The target was 6,7-dimethyl-8-ribityllumazine synthase from Caulochytrium protostelioides.

Target sequence: MTYIPGAIAEAKSSVLDRIPKDTPIHIVRTRWNPEIVNALVSGCRAQLEKRGMTHVVETTVSGCFELPYAAKIAIEKKAAAVVAIGVLIKGSTPHFDYIADATTHGLMKVQLTAGAPVIFGVLTCNTKDQAEARAGIAPDSHNHGTDWADAALEQIALRY

Starting minibinder sequence: GLTDNQELFRLFINHDGYFFNKFALAVRQKGLVDVTDAQYDQLVKEFLEKVRQDPRYAKFLNQ

The predicted pose of the binder on its target:
């Protein structure tokens, strides 16, 4: 998948300054594909820290199918936003497509109904190399976790 | 089945999380919470109209 300029959240620094620094931001992340997921989570956390956020809560679930419920629970625990992070790499089985669709639809439902933003940080890739490039592991590659942090802050900032 | 708009939207959001997050931001900017199915259908229609007009995404639709 080609990185599209302008895919990064467009929130400006002056808008983000209105967010209280102790605003609780939750990351719900999968256990599977730990090298790639850990890199994405690290990028997201680093960007939130760069923006001055001091209250990040991380929850681990087994796989992407579990992300929508975990996001709902995080919001019930007063998360101001949730970043849902996972990686699906297409194998030879049809379950990849079912899991990707179920995860995407489930997270959209939570986003539309639960009263706080849910940021979609699930990679659906054909190869491990593609996922690694999007996690910033490959040379000169961009860590998409940083974009998801900014996307979360942009949506939180709408409250202020 | 699904409407043409719903099928196209699914292709967009499955292609890249950017489309999911852009759509979600637009919903949030309208101040909407607990979106109904009818509201969702209209929001998808409006989003696709904007995407069709954006040069960065128009080539995706034409491929």
């Amino acid at each position: 998948m080609t990185y599209i300029p302008g895919a990064i959240a467009e929130a400006k620094s002056s808008v983000l300054d209105r967010i209280p620094k102790d605003t609780p931001i939750h990351i719900v992340r999968t256990r599977w594909n730990p090298e790639i997921v850990n890199a994405l989570v690290s990028g997201c956390r680093a960007q939130l820290e760069k923006r001055g956020m001091t209250h990040v809560v991380e929850t681990t679930v087994s796989g992407c199918f579990e992300l929508p419920y975990a996001a709902k629970i995080a919001i019930e625990k007063k998360a101001a936003a949730v970043v849902a992070i996972g990686v699906l790499i297409k194998g030879s089985t049809p379950h990849f497509d079912y899991i990707a669709d179920a995860t995407t639809h489930g997270l959209m439902k939570v986003q539309l109904t639960a009263g706080a933003p849910v940021i979609f940080g699930v990679l659906t890739c054909n190869t491990k190399d593609q996922a690694e490039a999007r996690a910033g592991i490959a040379p000169d590659s961009h860590n998409h976790g940083t974009d998801w942090a900014d996307a979360a802050l942009e949506q939180i900032a709408l409250r202020y | 089945g699904l409407t043409d708009n719903q099928e196209l939207f699914r292709l967009f959001i499955n292609h890249d999380g950017y489309f999911f997050n852009k759509f979600a931001l637009a919903v949030r900017q309208k101040g909407l919470v607990d979106v109904t199915d009818a509201q969702y259908d209209q929001l998808v229609k409006e989003f696709l109209e904007k995407v069709r007009q954006d040069p960065r995404y128009a080539k995706f639709l034409n491929q």

Every structure and every effect on binding described here was computed, not measured in an experiment.

## Candidate 1: D34E

The binder edit D34E left predicted affinity essentially unchanged. In a binder loop, D34 had formed a backbone-to-backbone hydrogen bond with target L112, whereas the longer glutamate rested against target T113. Binder R28 also lost contact with target P117. The starting design remained the current lead.

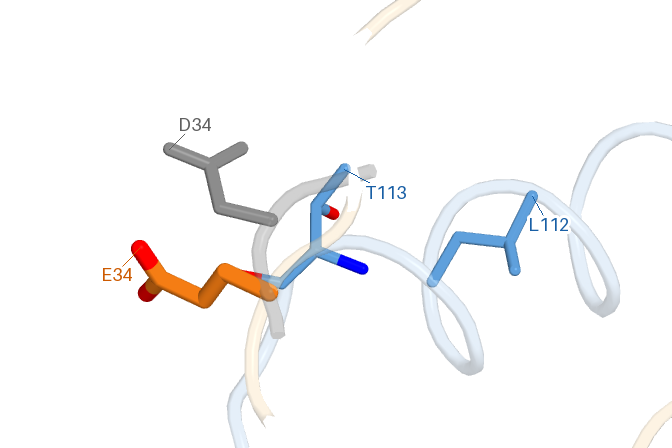
D34E near target L112 and T113, with the old side chain gray, the new one orange and target residues blue. In every panel, a dashed line is a polar contact in that particular model; the discussion ignores those that don't recur across predictions.

## Candidate 2: F23D

With F23D, predicted affinity was much lower. F23, on the binder's second helix, had lain against target M108, and the variant could not be placed reliably. A short, charged aspartate was probably a poor substitute for an aromatic ring beside that nonpolar methionine.

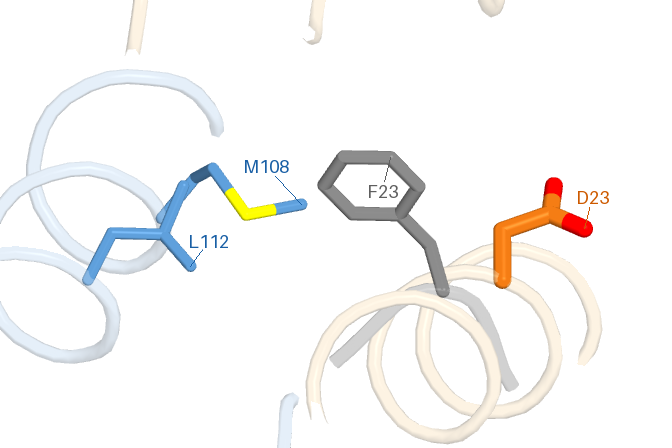
F23D with target M108 and L112.

## Candidate 3: N21M

N21M lowered predicted affinity. The second-helix asparagine had touched target I119 and F120 and hydrogen-bonded to the F120 backbone. The variant's binding geometry was uncertain, but methionine lacks the amide that suits an exposed strand backbone, which may explain the loss.

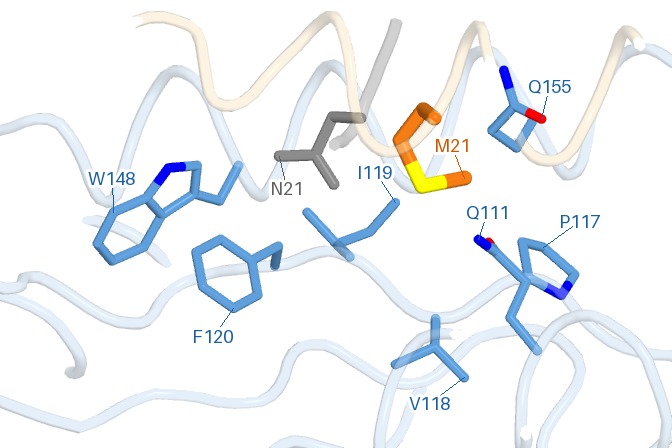
N21M beside target Q111, I119, F120 and Q155.

## Candidate 4: F20W and V35I

Pairing F20W with V35I gave lower predicted affinity. Binder F20 had nestled among target T104, L107, M108 and F120, while loop residue V35 met target L112 through nonpolar contact and a backbone hydrogen bond. No dependable complex emerged. Both edits added bulk, and either could have crowded its site.

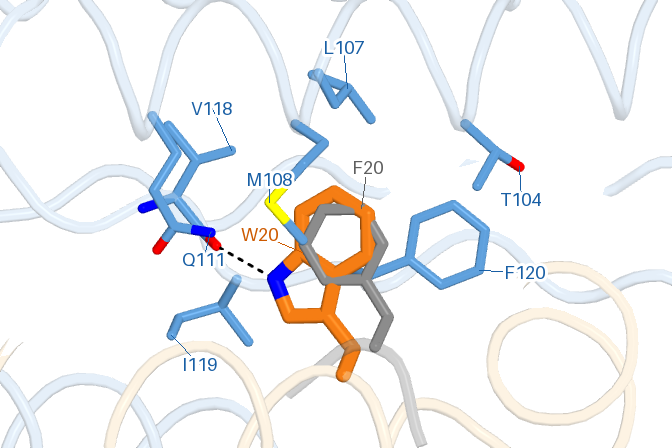
F20W among target T104, L107, M108 and F120.

## Candidate 5: H15R and F23Y

For H15R with F23Y, predicted affinity fell sharply. Binder loop residue H15 had touched target M1, and F23 target M108; the new contacts could not be established. Tyrosine kept the ring but added a hydroxyl, possibly unwelcome in a nonpolar setting, though the arginine could also have been responsible.

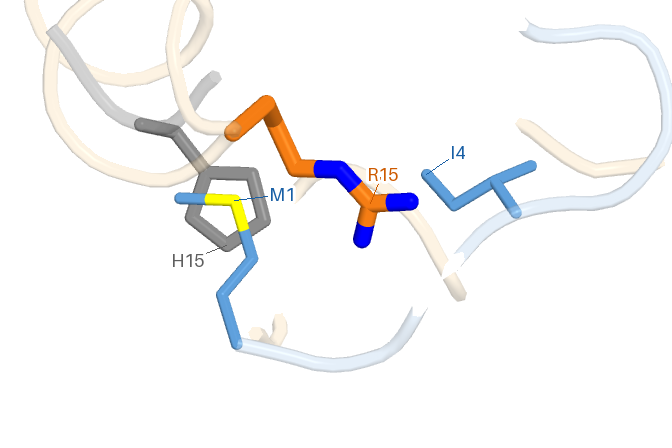
H15R near target M1 and I4, with the variant superimposed on the earlier design's pose.

## Candidate 6: F23R and A24T

F23R and A24T together produced much lower predicted affinity. These second-helix neighbors had contacted target M108 and Q111, respectively, and the variant had no well-defined placement. Arginine brought charge to a nonpolar contact and threonine added a branch where only a methyl had been, so both were plausible causes.

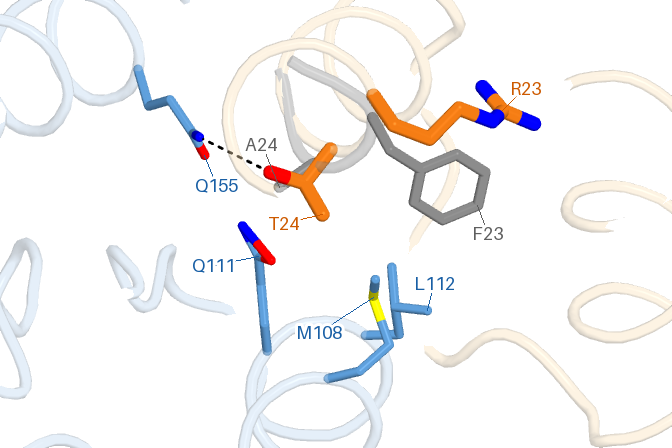
A24T and F23R with target M108, Q111, L112 and Q155.

## Candidate 7: N21A and R28K

Predicted affinity under N21A and R28K was far lower. Binder R28, on the second helix, had hydrogen-bonded to the target's Q111 side chain and Q111 and A116 backbones, while lying along A116, P117 and L158. Lysine keeps the charge but lacks arginine's broad hydrogen-bonding head, and alanine cannot reproduce the N21 side-chain bond to target F120. With the complex unresolved, either loss might have mattered.

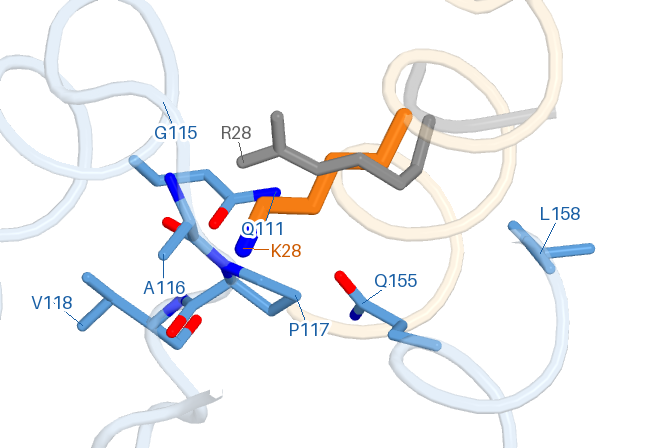
R28K near target Q111, A116, P117 and L158, with the variant overlaid on the earlier design's pose.

## Candidate 8: A24P

A24P made predicted affinity much lower. The alanine had sat against target Q111, and no trustworthy arrangement was found for the variant. Proline cannot donate a helical backbone hydrogen bond, so it probably distorted the binder's second helix or crowded the target. The starting design was still the current lead.

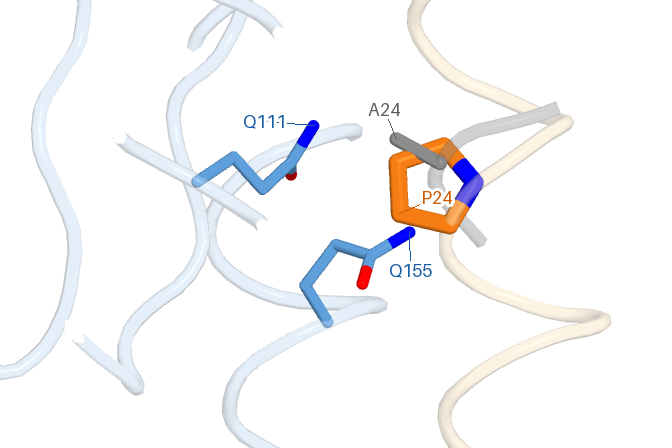
A24P with target Q111 and Q155.

## Candidate 9: F20I and R28S

The combination of F20I and R28S came out far lower in predicted affinity. Binder F20 had occupied the patch around target L107, M108 and F120, and R28 had reached the target loop at A116. The variant's contacts were uncertain, but both replacements were smaller and may have left those sites poorly filled.

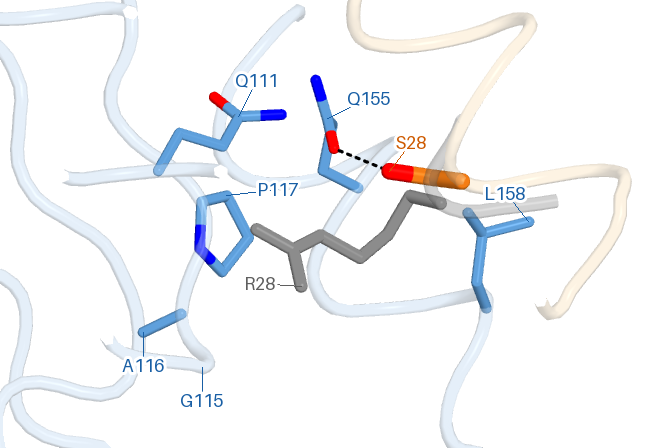
R28S near target Q111, A116, P117 and L158.

## Candidate 10: A24G

With A24G, predicted affinity was much higher. Where alanine had pressed against target Q111, glycine only grazed Q111 and Q155. On the binder's first helix, F9 gained contacts with target D101, T104 and H105, while R10 lost its salt bridge to D101 and N14 its backbone hydrogen bond to T124. Binder N21 also lost its packing against target F120.

Glycine usually costs helix stability, but removing the methyl may have let the binder settle more comfortably. That inference fitted the poor showing of candidates with threonine or proline here. This candidate became the current lead.

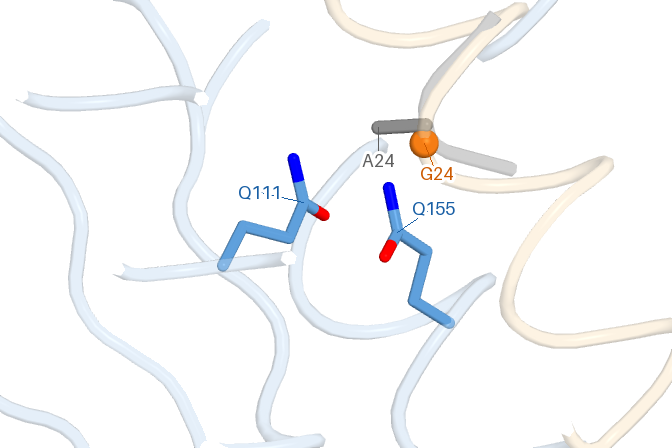
A24G with target Q111 and Q155.

## Candidate 11: F20M and D34S

Adding F20M and D34S left predicted affinity far lower than the current lead's. Methionine kept the contacts with target L107, M108 and F120 but lost T104. Serine touched target T113 and gave up the backbone bond to L112. Among other shifts, binder F9 left target D101 and V27 left L112. Since D34E had shed the same bond harmlessly, losing the F20 ring was the likelier cause, though this was not isolated.

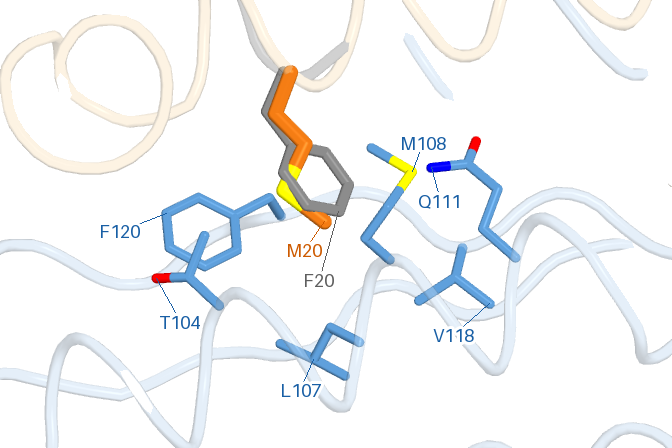
F20M among target T104, L107, M108 and F120.

## Candidate 12: F9H and Y18D

F9H together with Y18D yielded higher predicted affinity. Histidine preserved the first helix's contacts with target D101, T104 and H105 and added a hydrogen bond to D101, a reasonable gain for a polar ring beside a carboxylate. On the second helix, Y18 had touched target I4, A7 and I8, while aspartate retained only I4. Binder R28 gained contact with target A116 but lost hydrogen bonds to the Q111 and G115 backbones. The edits could not be credited separately, and both were carried into the current lead.

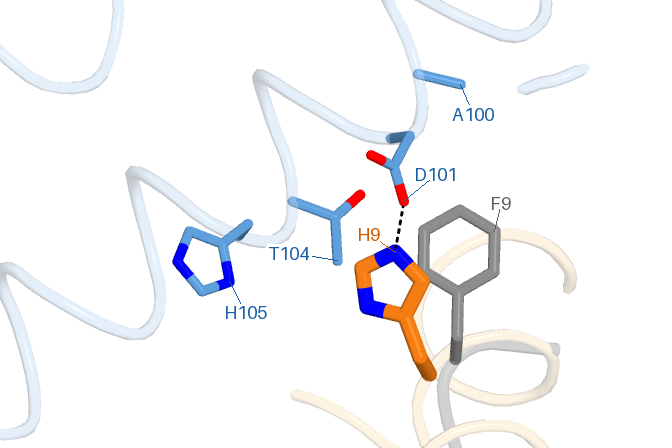
F9H with target A100, D101, T104 and H105.

## Candidate 13: D18Y and L43A

Predicted affinity held about level with D18Y and L43A. The restored tyrosine touched target A7 instead of I4, and neither residue at position 43, on the binder's third helix, made lasting target contact. Binder R28 gained a hydrogen bond to target Q155, while V27 lost L112. This suggested that histidine had driven the preceding gain, although L43A clouded the comparison. Neither edit was kept.

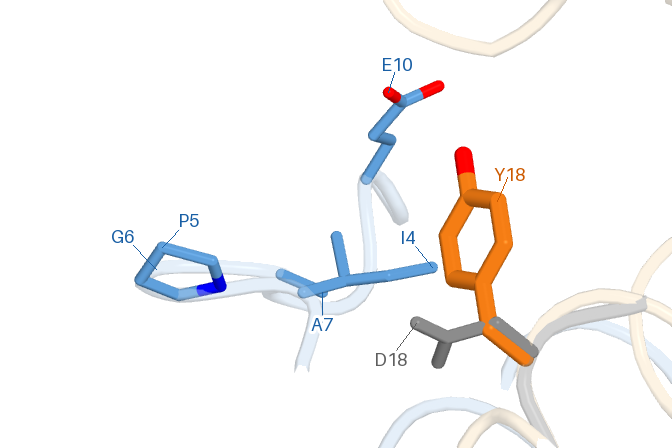
D18Y near target I4, P5, A7 and E10.

## Candidate 14: G24P and L25V

G24P with L25V sent predicted affinity much lower. Binder G24 had skimmed target Q111 and Q155, and L25 had lain against target E154, Q155 and L158. The variant could not be positioned with confidence. Proline alone had already been damaging here, and the shorter, branched valine may have further weakened the helix or its contacts.

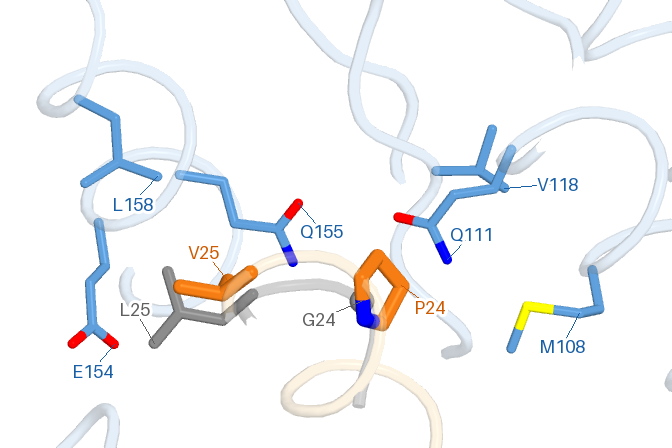
L25V and G24P near target Q111, E154, Q155 and L158, with the variant placed on the earlier design's pose.

## Candidate 15: F12Y and F23L

Introducing F12Y and F23L gave a far lower predicted affinity. Binder F12, on the first helix, had covered target T104 and M108, with F23 also meeting M108. No reliable binding mode remained. Either the added hydroxyl or the lost ring could have upset the nonpolar cluster around that methionine.

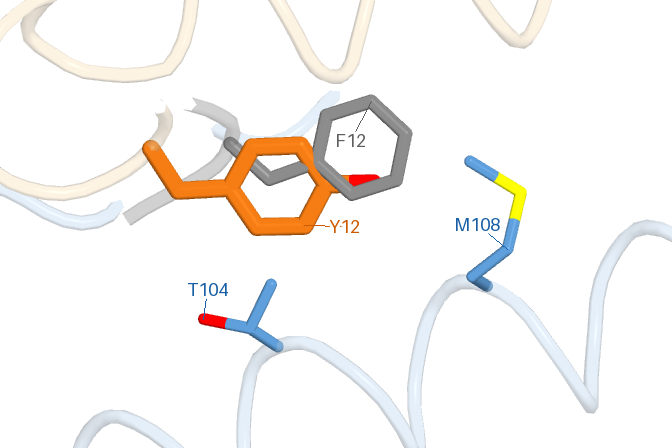
F12Y with target T104 and M108.

## Candidate 16: D34N

D34N made no appreciable difference to predicted affinity. Asparagine kept the backbone hydrogen bond to target L112, and binder R28 regained one to the target's Q111 backbone. The charge at this loop position appeared dispensable, and the current lead stood.

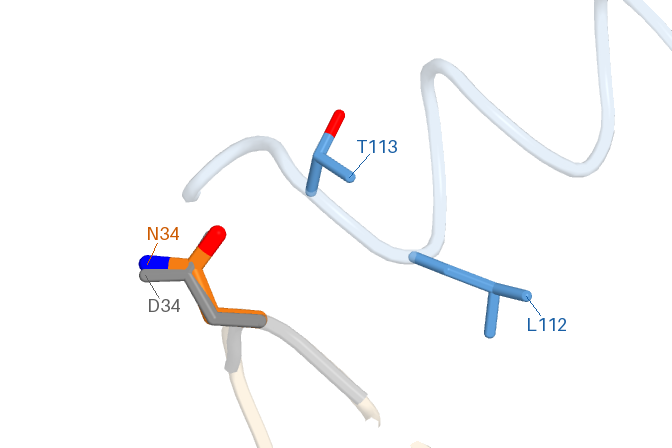
D34N with target L112 and T113.

## Candidate 17: R28V

After R28V, predicted affinity was much lower. Valine still touched target P117 and L158 and picked up Q155, but it lost the contact with A116 and the hydrogen bond to its backbone. Nonpolar contact apparently could not replace arginine's reach and hydrogen bonding, in keeping with the lysine and serine candidates.

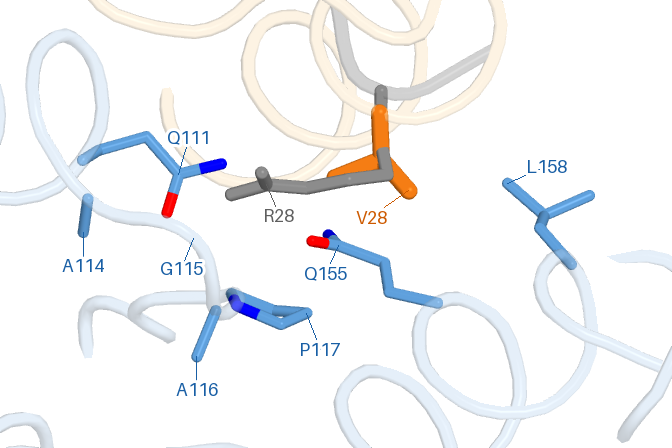
R28V near target A116, P117, Q155 and L158.

## Candidate 18: N14R and D16E

N14R plus D16E left predicted affinity about the same. At the end of the binder's first helix, arginine only brushed target T124, as asparagine had. In the following loop, glutamate preserved aspartate's contacts with target L123, R134 and H144, including the R134 salt bridge, and its backbone hydrogen bond to W148. Either acid seemed to suit the site, and neither edit was carried forward.

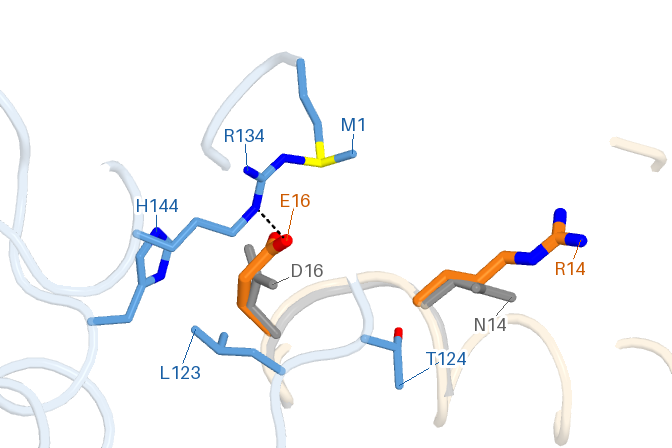
D16E and N14R with target L123, T124, R134 and H144.

## Candidate 19: D18G and V27L

Predicted affinity was lower for D18G with V27L. Glycine exchanged the contact with target I4 for glancing ones with P5, G6 and A7, while leucine, further along the second helix, added target Q111 to valine's L112 contact. Other shifts included binder H9 losing target H105, D16 losing H144, and R28 moving its hydrogen bond from the A116 backbone to G115. Added flexibility or added bulk could have been responsible.

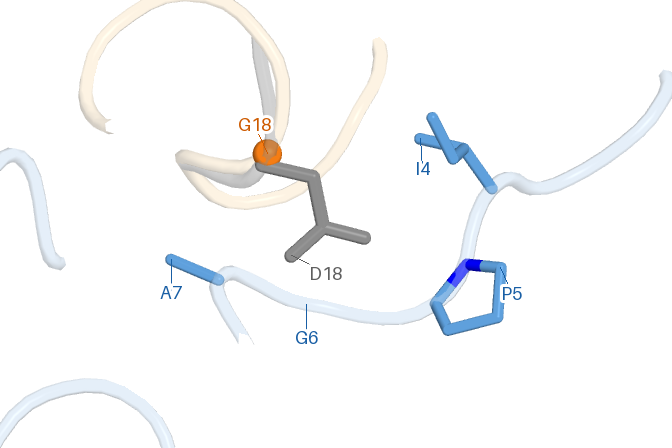
D18G near target I4, P5, G6 and A7.

## What the predictions favored

The best design was candidate 12, carrying F9H, Y18D and A24G. Its interface was confidently modelled, and its predicted affinity was much higher than the starting design's.

Final sequence: GLTDNQELHRLFINHDGDFFNKFGLAVRQKGLVDVTDAQYDQLVKEFLEKVRQDPRYAKFLNQ

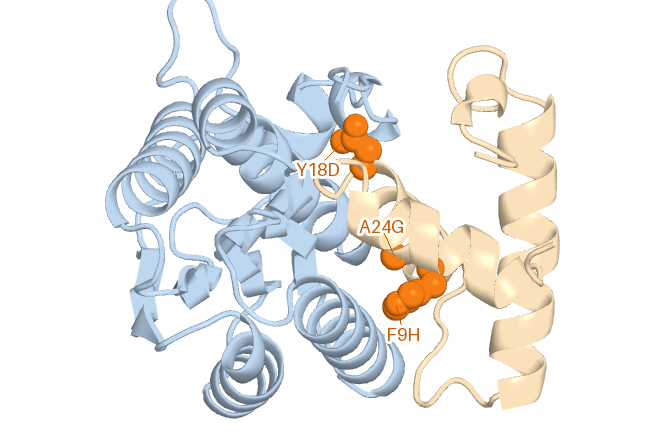
The whole final complex, with the target pale blue, the binder pale orange and side chains that differ from the start as orange spheres.

The predictions favored a nonpolar core of binder F12, F20 and F23 around target M108, with F20 also reaching L107 and F120. Every candidate that replaced one of these phenylalanines fared worse, though only F23D was tested alone. Binder V27, V35 and Y40 covered target L112, and L25 lay along target E154, Q155 and L158. Between these patches, glycine at binder position 24, facing target Q111 and Q155, gave the largest gain.

Around that core, the models favored well-placed polar groups on the binder: asparagine at 21 for the target's F120 backbone, arginine at 28 for its A116 backbone, an acid at 16 for R134 and, less certainly, histidine at 9 for D101. Binder positions 14, 18, 34 and 43 tolerated at least some substitutions. The changes to avoid, on these predictions, were charge against target M108, proline or added bulk at binder position 24, and side chains at 21 or 28 that cannot keep the hydrogen bonds to the target's backbone.